The starting design is a 113-residue nanobody (VHH) modelled against an Actinomycetes phosphatidic acid phosphatase type 2/haloperoxidase domain-containing protein. All structures and outcomes here are computer predictions, untested by experiment.

Target: MSSISKLNDAESHVLQAIQDVAFDAPGVVPTARGLSHFGEHALGWMALSALAAGIDKPRRRQWAGVGVAAFGAHAASVVIKRVVQRRRPDYSYVRVGVKTPSRLSFPSSHSTSTTAFLVAAARVTGNRSFWLGVPVMMASRMVLGVHYPSDTAVGALLGATTAQVVSRLERKTA

Starting nanobody: QVQLQESGGGLVQPGGSLRLSCAASGTDYPLLLMGWYRQAPGKERELVASIYDDGSPDYAESVEGRFTISRDNVKNTLYLQMNSLKPEDTAMYYCRDKYSGSWGQGTQVTVSS

Backbone model:
């Protein structure tokens, strides 16, 4: 048994533990599905960035940067998925609560684009409460049984990094 | 609760075909992702094929090109067409609704000369 297979098995038991508590809890799976649909292909985050740019005109450029960060983070996650080729959890004791666009698990594109949006939005608004959405999105992917914990953690890290890079480039070109 | 009943298993010669059926009843919620699993003696249960509610299939590498999963949403019945059967396909075959986590009781498929 390879080291990656042992890691997958160990992480799948984390999913089982989470689902034993949360999967049948009222409202949990419907909410997680809503987050999944909203964040699909980063479209919800890019639409929010565009809306914010229209409403908050003095900071329009900064909100465009938020959209760029969300899109760039999503694109980066797709490239990494194609290289790594990790398959999603598929265990007899793990339930699946949402349809996914592909078999590729690592890193979580939802965690990546959502974290990029939230970190970037926190910077534009000065409101660090946006960061609370990161563990919420991560937990939602695990409750739905579609990602390993490490998929969501690396996705969040990649998303945060992307947001920082975009912010630095924006300041250098302003 | 979702109740799943498999049928269609049996004894067949190598190269033969079988069609498995799984009737689903007693559900209070939509079946979003269903699949066929199999368990050979002394081995762990493994995924064979999955089907999404939009009809999109997904197959294990060992059966791709030989097995076809399909679903009749009017009859709430899941199918697995198994062609070009090999002795390695001998197993107890189970239907599963991945959303509820429910299993059928299984149907035996034996491929032997």
């Amino acid at each position: 048994m390879s080291s990656i297979s042992k890691l997958n098995d160990a992480e799948s038991h984390v999913l089982q533990a989470i689902q034993d508590v949360a999967f049948d809890a009222p409202g949990v799976v419907p909410t997680a599905r809503g987050l999944s649909h909203f964040g699909e292909h980063a479209l919800g985050w890019m639409a929010l960035s565009a809306l914010a740019a229209g409403i908050d005109k003095p900071r329009r450029r900064q909100w465009a940067g938020v959209g760029v960060a969300a899109f760039g983070a999503h694109a980066a996650s797709v490239v990494i998925k194609r290289v790594v080729q990790r398959r999603r959890p598929d265990y007899s004791y793990v339930r699946v609560g949402v349809k996914t666009p592909s078999r590729l698990s690592f890193p979580s594109s939802h965690s990546t684009s959502t974290t990029a949006f939230l970190v970037a939005a926190a910077r534009v608004t000065g409101n660090r409460s946006f960061w609370l959405g990161v563990p919420v999105m991560m937990a939602s992917r695990m409750v739905l049984g579609v990602h390993y914990p490490s998929d969501t953690a690396v996705g969040a890290l990649l998303g945060a990094t992307t947001a920082q890079v975009v912010s630095r480039l924006e300041r250098k070109t302003a | 609760q979702v109740q799943l009943q498999e049928s269609g298993g049996g004894l067949v010669q190598p190269g033969g075909s079988l069609r498995l059926s799984c009737a689903a009843s007693g559900t209070d919620y939509p079946l979003l992702l269903m699949g066929w699993y199999r368990q050979a003696p002394g081995k762990e249960r493994e995924l064979v094929a999955s089907i999404y509610d939009d009809g999109s299939p997904d197959y294990a590498e060992s059966v791709e090109g030989r097995f076809t999963i399909s679903r009749d949403n009017v009859k709430n019945t899941l199918y697995l067409q198994m062609n070009s059967l090999k002795p390695e396909d001998t197993a107890m075959y189970y239907c599963r609704d991945k959303y509820s986590g429910s299993w059928g009781q299984g149907t035996q498929v034996t491929v032997s000369s």

Numbering is sequential along each chain, not an antibody scheme, and residues belong to the nanobody unless marked as the target's.

The nanobody sits mainly on a target loop. In CDR3, Arg96, Lys98, Tyr99 and Ser100 hydrogen bond along target residues Tyr91 to Val96. Leu33 in CDR1 rests on target Val96, Asp58 in CDR2 meets target Arg103, and the framework covers target Asp90 and Ser92.

## Step 1: Positions 54, 58 and 101

The substitutions are Asp54 to Pro, Asp58 to Lys and Gly101 to His. Asp54 has no lasting contact, Asp58 lies against target Arg103, and Gly101 grazes target Arg95. The variant is predicted to bind much more weakly and is dropped. It has no reliable pose to inspect, though a lysine facing arginine could cause repulsion.

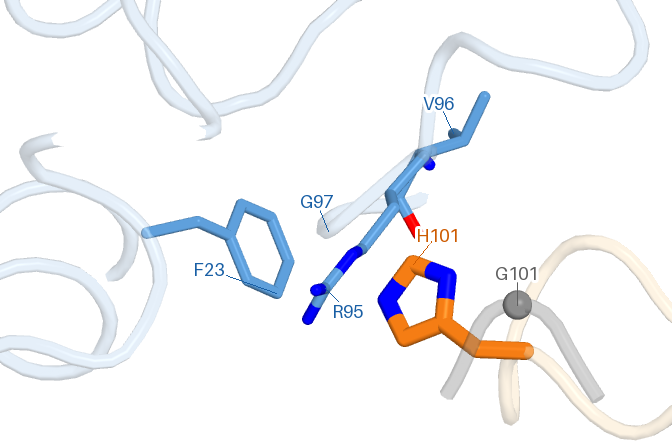
Gly101 to His near target Phe23 and Arg95, with the old residue gray, the new one orange and the target blue. Only one of the repeated predictions is pictured each time, with dashes for its possible hydrogen bonds; only those that persist from model to model count as bonds in the text.

## Step 2: Position 99

Tyr99 to Thr replaces a residue that leans on target Arg33 and bonds through its backbone to target Arg95. This design is predicted to bind more tightly and becomes the parent sequence. Thr99 keeps that bond, touches target Phe23 and hydrogen bonds to the backbone of target Val96. Leu32 gains contact with target Val98, while Lys98 loses its packing against target Val96. In this background, shedding the large ring may help the loops settle.

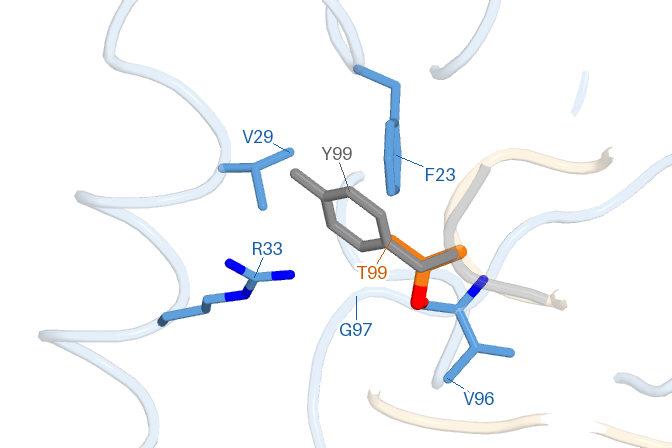
Tyr99 to Thr among target Phe23, Arg33 and Val96.

## Step 3: Positions 58 and 100

Asp58 to Glu lengthens a residue now salt-bridged to target Arg103, and Ser100 to Trp enlarges one whose backbone bonds to target Arg95. Predicted binding is much weaker, so neither stays. Glu58 touches target Arg103 without the salt bridge. Trp100 takes over target Phe23 from Thr99, and both backbone bonds to target Arg95 disappear, suggesting that the indole displaces CDR3.

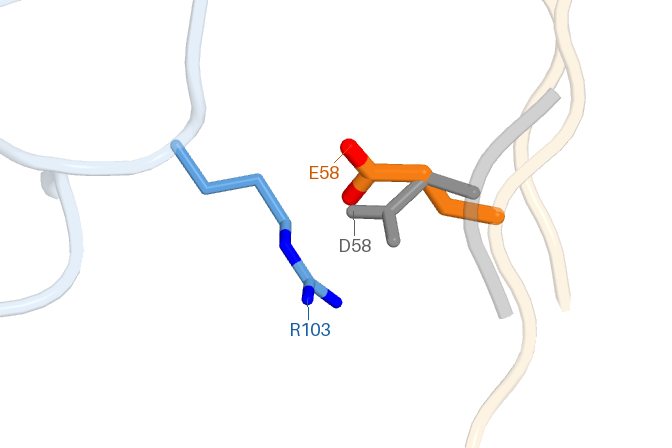
Asp58 to Glu beside target Arg103.

## Step 4: Positions 32, 52 and 99

Next come Leu32 to Ser, Tyr52 to Arg and Thr99 to Met. Leu32 covers target Gly97 and Val98, Tyr52 meets target Lys99, and Thr99 engages target Phe23, Arg95 and Val96. The result is predicted to bind more weakly and is set aside. The pose shifts, and despite some new contacts, Asp54 and Asp58 lose their salt bridges. Ser32 only brushes target Lys99, and Arg52 approaches target Arg87 and Arg103, so lost packing and charge repulsion probably both contribute.

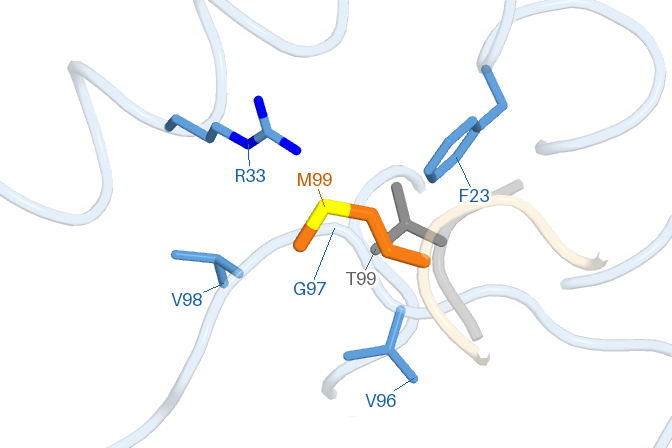
Thr99 to Met with target Phe23, Val96 and Gly97.

## Step 5: Positions 30, 98 and 99

Pro30 to Asp and Lys98 to Gly accompany a reversion, Thr99 to Tyr. Pro30 has no steady partner, Lys98 pairs with target Asp90, and Thr99 bonds to target Arg95 and Val96. Predicted binding is about the same, and the parent sequence stands. Asp30 forms a salt bridge with target Arg33, and Tyr99 touches target Phe23, Val29 and Gly97. Gly98 gives up its charge pair but keeps the backbone bond to target Val96. Gains and losses may cancel.

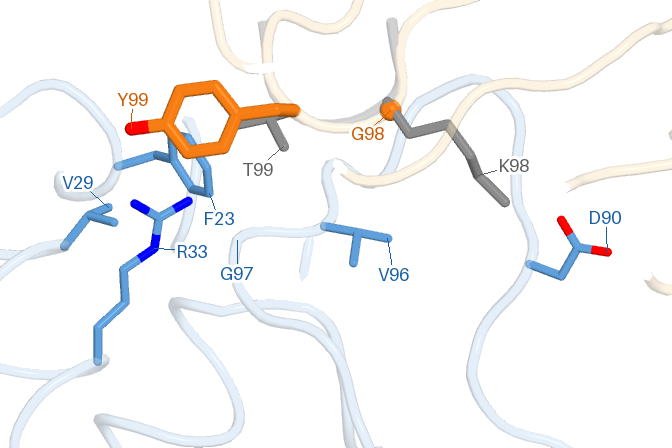
Thr99 to Tyr and Lys98 to Gly near target Phe23, Val29, Asp90 and Val96.

## Step 6: Positions 33 and 59

Leu33 to Arg changes a residue resting on target Val96, while Tyr59 to Arg changes one without a stable contact. The pair is predicted to bind much more weakly and is discarded. No dependable pose emerges, but burying a charge against valine is a plausible cost.

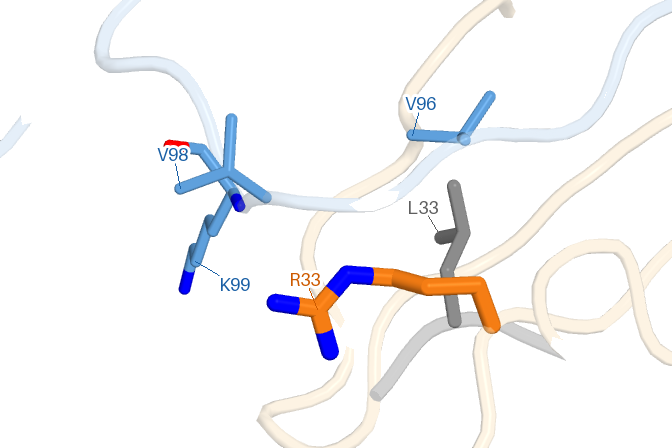
Leu33 to Arg with target Val96, Val98 and Lys99.

## Step 7: Positions 33, 56 and 100

This step combines Leu33 to Pro, Ser56 to Lys and Ser100 to Thr. The old residues respectively cover target Val96, skim target Lys99 and bond to target Arg95. Binding is predicted to be much weaker, leaving the parent sequence in place. The pose is too uncertain to explain why, although proline could distort the backbone and lysine could repel target Lys99.

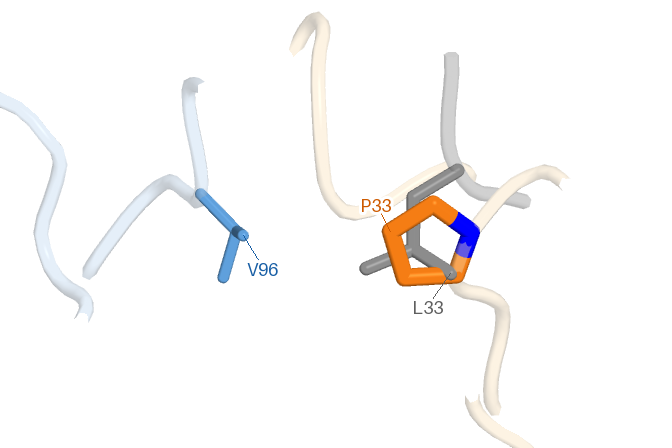
Leu33 to Pro beside target Val96.

## Step 8: Positions 32, 54 and 100

Here the substitutions are Leu32 to Lys, Asp54 to Tyr and Ser100 to Ile. Leu32 lies over target Gly97 and Val98, Asp54 pairs with target Lys99, and Ser100 bonds to target Arg95. This variant is predicted to bind much more weakly and goes no further. It cannot be placed reliably, so lost packing at 32 and crowding at 100 remain guesses.

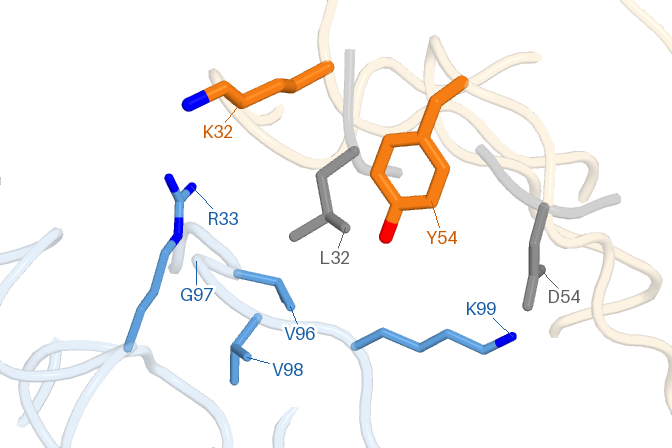
Leu32 to Lys and Asp54 to Tyr near target Gly97, Val98 and Lys99.

## Step 9: Positions 56 and 99

Ser56 to Thr alters a glancing contact with target Lys99, and Thr99 to Gly trims a residue touching target Phe23, Arg95 and Val96. The design is predicted to bind about as tightly, and the parent sequence is retained. Thr56 remains peripheral, and Gly99 keeps only the backbone bond to target Arg95. The main chain may therefore matter most at 99.

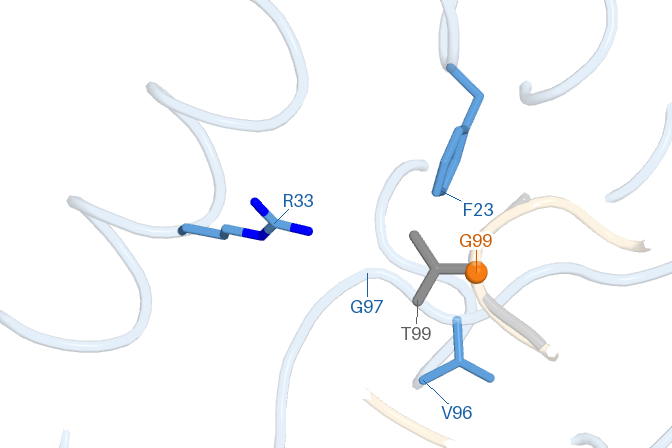
Thr99 to Gly among target Phe23, Arg33 and Val96.

## Step 10: Positions 52, 56 and 100

Tyr52 to His, Ser56 to Phe and Ser100 to Val come together. Tyr52 presses on target Lys99, Ser56 just reaches it, and Ser100 bonds to target Arg95. The prediction is much weaker binding, so all three are dropped. Without a trustworthy pose the cause is unclear. Every Ser100 replacement so far accompanies a large loss, though always alongside other changes.

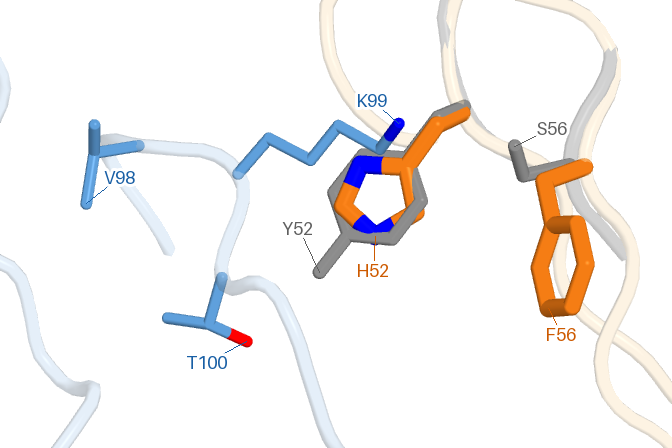
Tyr52 to His and Ser56 to Phe, overlaid on the earlier pose, near target Val98, Lys99 and Thr100.

## Step 11: Positions 29, 30 and 98

Tyr29 to His and Pro30 to Glu affect residues without steady contacts. Lys98 to Pro replaces one with a salt bridge to target Asp90 and a backbone bond to target Val96. The combination is predicted to bind more tightly and becomes the parent sequence. Pro98 keeps the backbone bond and nestles against target Val96, Thr99 leaves target Phe23, and His29 and Glu30 find no lasting partner. Proline may stiffen CDR3 in a suitable shape, but its effect is not isolated.

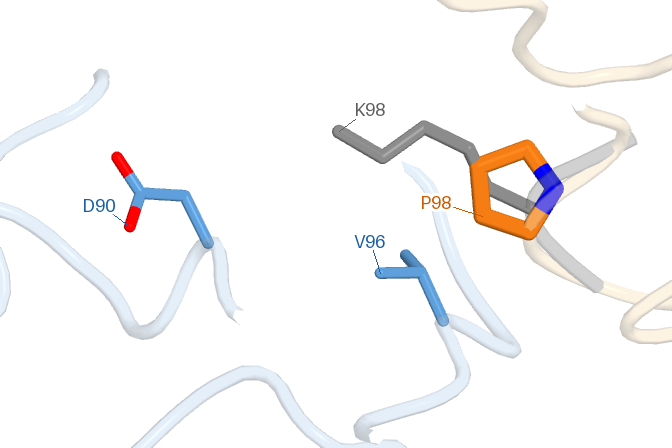
Lys98 to Pro with target Asp90 and Val96.

## Step 12: Positions 96 and 98

Arg96 to Tyr replaces a residue bonded to the backbone of target Ser92 and Val94, and Pro98 to Thr removes the ring against target Val96. Together they are predicted to bind much more weakly and are not kept. Tyr96 bonds only to target Ser92, while Thr98 loses its backbone bond and scarcely reaches the loop. Two neighboring anchors appear to loosen at once.

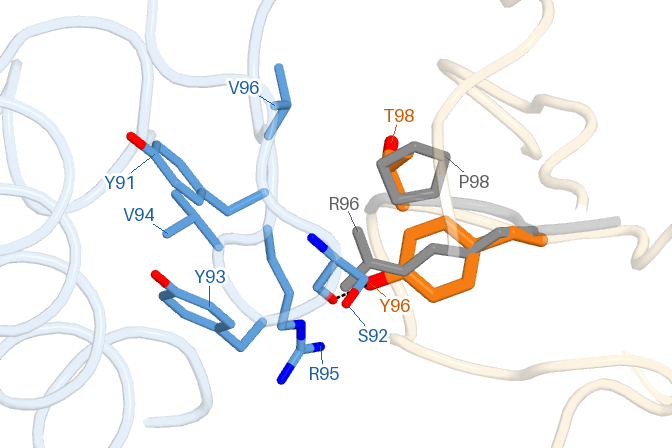
Arg96 to Tyr and Pro98 to Thr along target Tyr91 through Val96.

## Step 13: Position 101

Gly101 to Tyr is the only substitution, at a residue lightly touching target Arg95. It is predicted to bind much more weakly and is rejected. No reliable pose results. Glycine may be needed for lack of room, or for a backbone conformation that other residues resist.

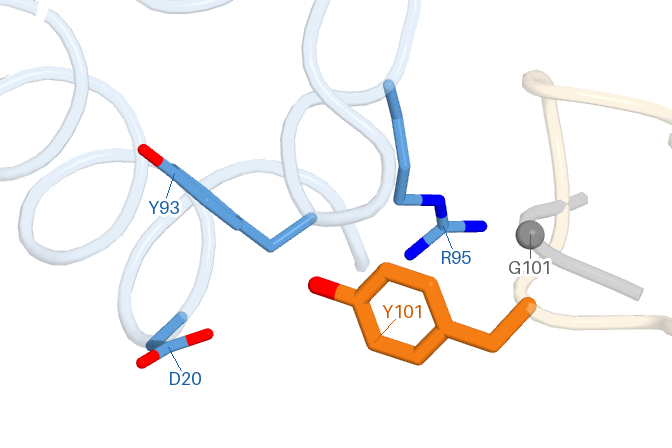
Gly101 to Tyr near target Asp20, Tyr93 and Arg95.

## Step 14: Positions 96 and 101

Arg96 to Lys preserves the charge facing target Ser92 and Val94, while Gly101 to Asn adds a side chain beside target Arg95. Much weaker binding is predicted, and the parent sequence stays. Asn101 rests against target Arg95, but Lys96 bonds only to target Ser92. Like tyrosine, lysine probably cannot bridge several backbone carbonyls as arginine does, though losing Gly101 could also explain the result.

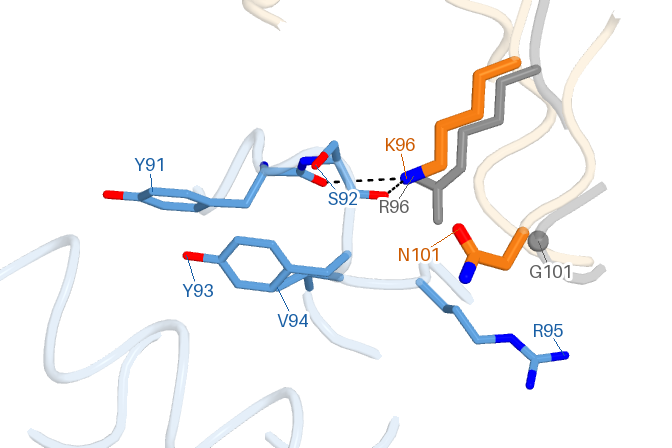
Arg96 to Lys and Gly101 to Asn with target Ser92, Val94 and Arg95.

## Step 15: Positions 32 and 54

Leu32 to Met changes a residue now lying on target Val98 and Lys99, and Asp54 to Asn neutralizes a salt-bridge partner of that lysine. The variant is predicted to bind more tightly, and both substitutions carry forward. Met32 spans target Val96 through Lys99, while Asn54 only grazes target Lys99. Tyr52 gains hydrogen bonds to target Thr100, and Arg45 meets target Ser92. Flexible methionine may follow the loop better, though either substitution could be responsible.

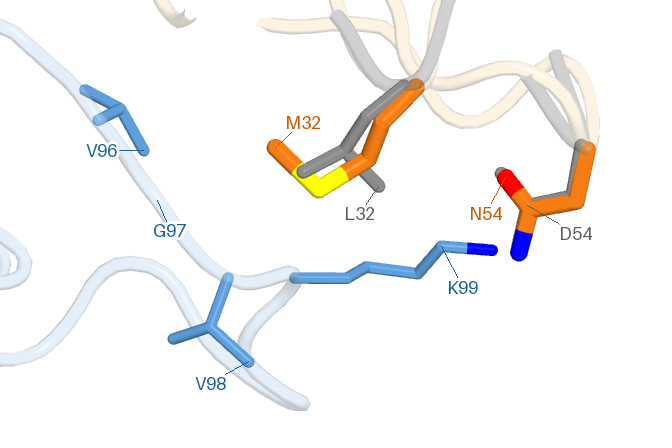
Leu32 to Met and Asp54 to Asn along target Val96 through Lys99.

## What this target wants

The best design overall comes from step 15: QVQLQESGGGLVQPGGSLRLSCAASGTDHELMLMGWYRQAPGKERELVASIYDNGSPDYAESVEGRFTISRDNVKNTLYLQMNSLKPEDTAMYYCRDPTSGSWGQGTQVTVSS

It carries His29, Glu30, Met32, Asn54, Pro98 and Thr99, has a confidently modelled interface, and is predicted to bind much more tightly than the start.

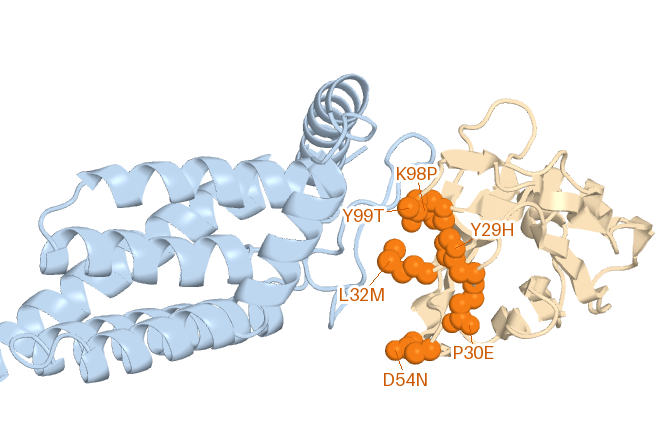
The final complex, with the target pale blue, the nanobody pale orange and side chains differing from the start as orange spheres.

The predictions favor a binder that hydrogen bonds along the target loop. Arg96 holds the backbone of target Tyr91, Ser92 and Val94, while the main chain at 98 to 100 engages target Arg95 and Val96. Proline suits 98, a small residue suffices at 99, and Ser100 and Gly101 are best retained.

They also favor nonpolar side chains at 32 and 33 around target Val96, tyrosine at 52 against target Lys99 and Thr100, and aspartates facing the basic patch: Asp53 for target Lys99, and Asp58 for target Arg87 and Arg103. Framework Tyr37, Arg45, Leu47 and Trp103 complete the interface around target Asp90 and Ser92. The salt bridges from 54 and 98 appear dispensable.

The clearest thing to avoid is bulk at 101. Combined substitutions also argue, less directly, against replacing Arg96, enlarging Ser100, or adding positive charge at 32, 33 or in CDR2.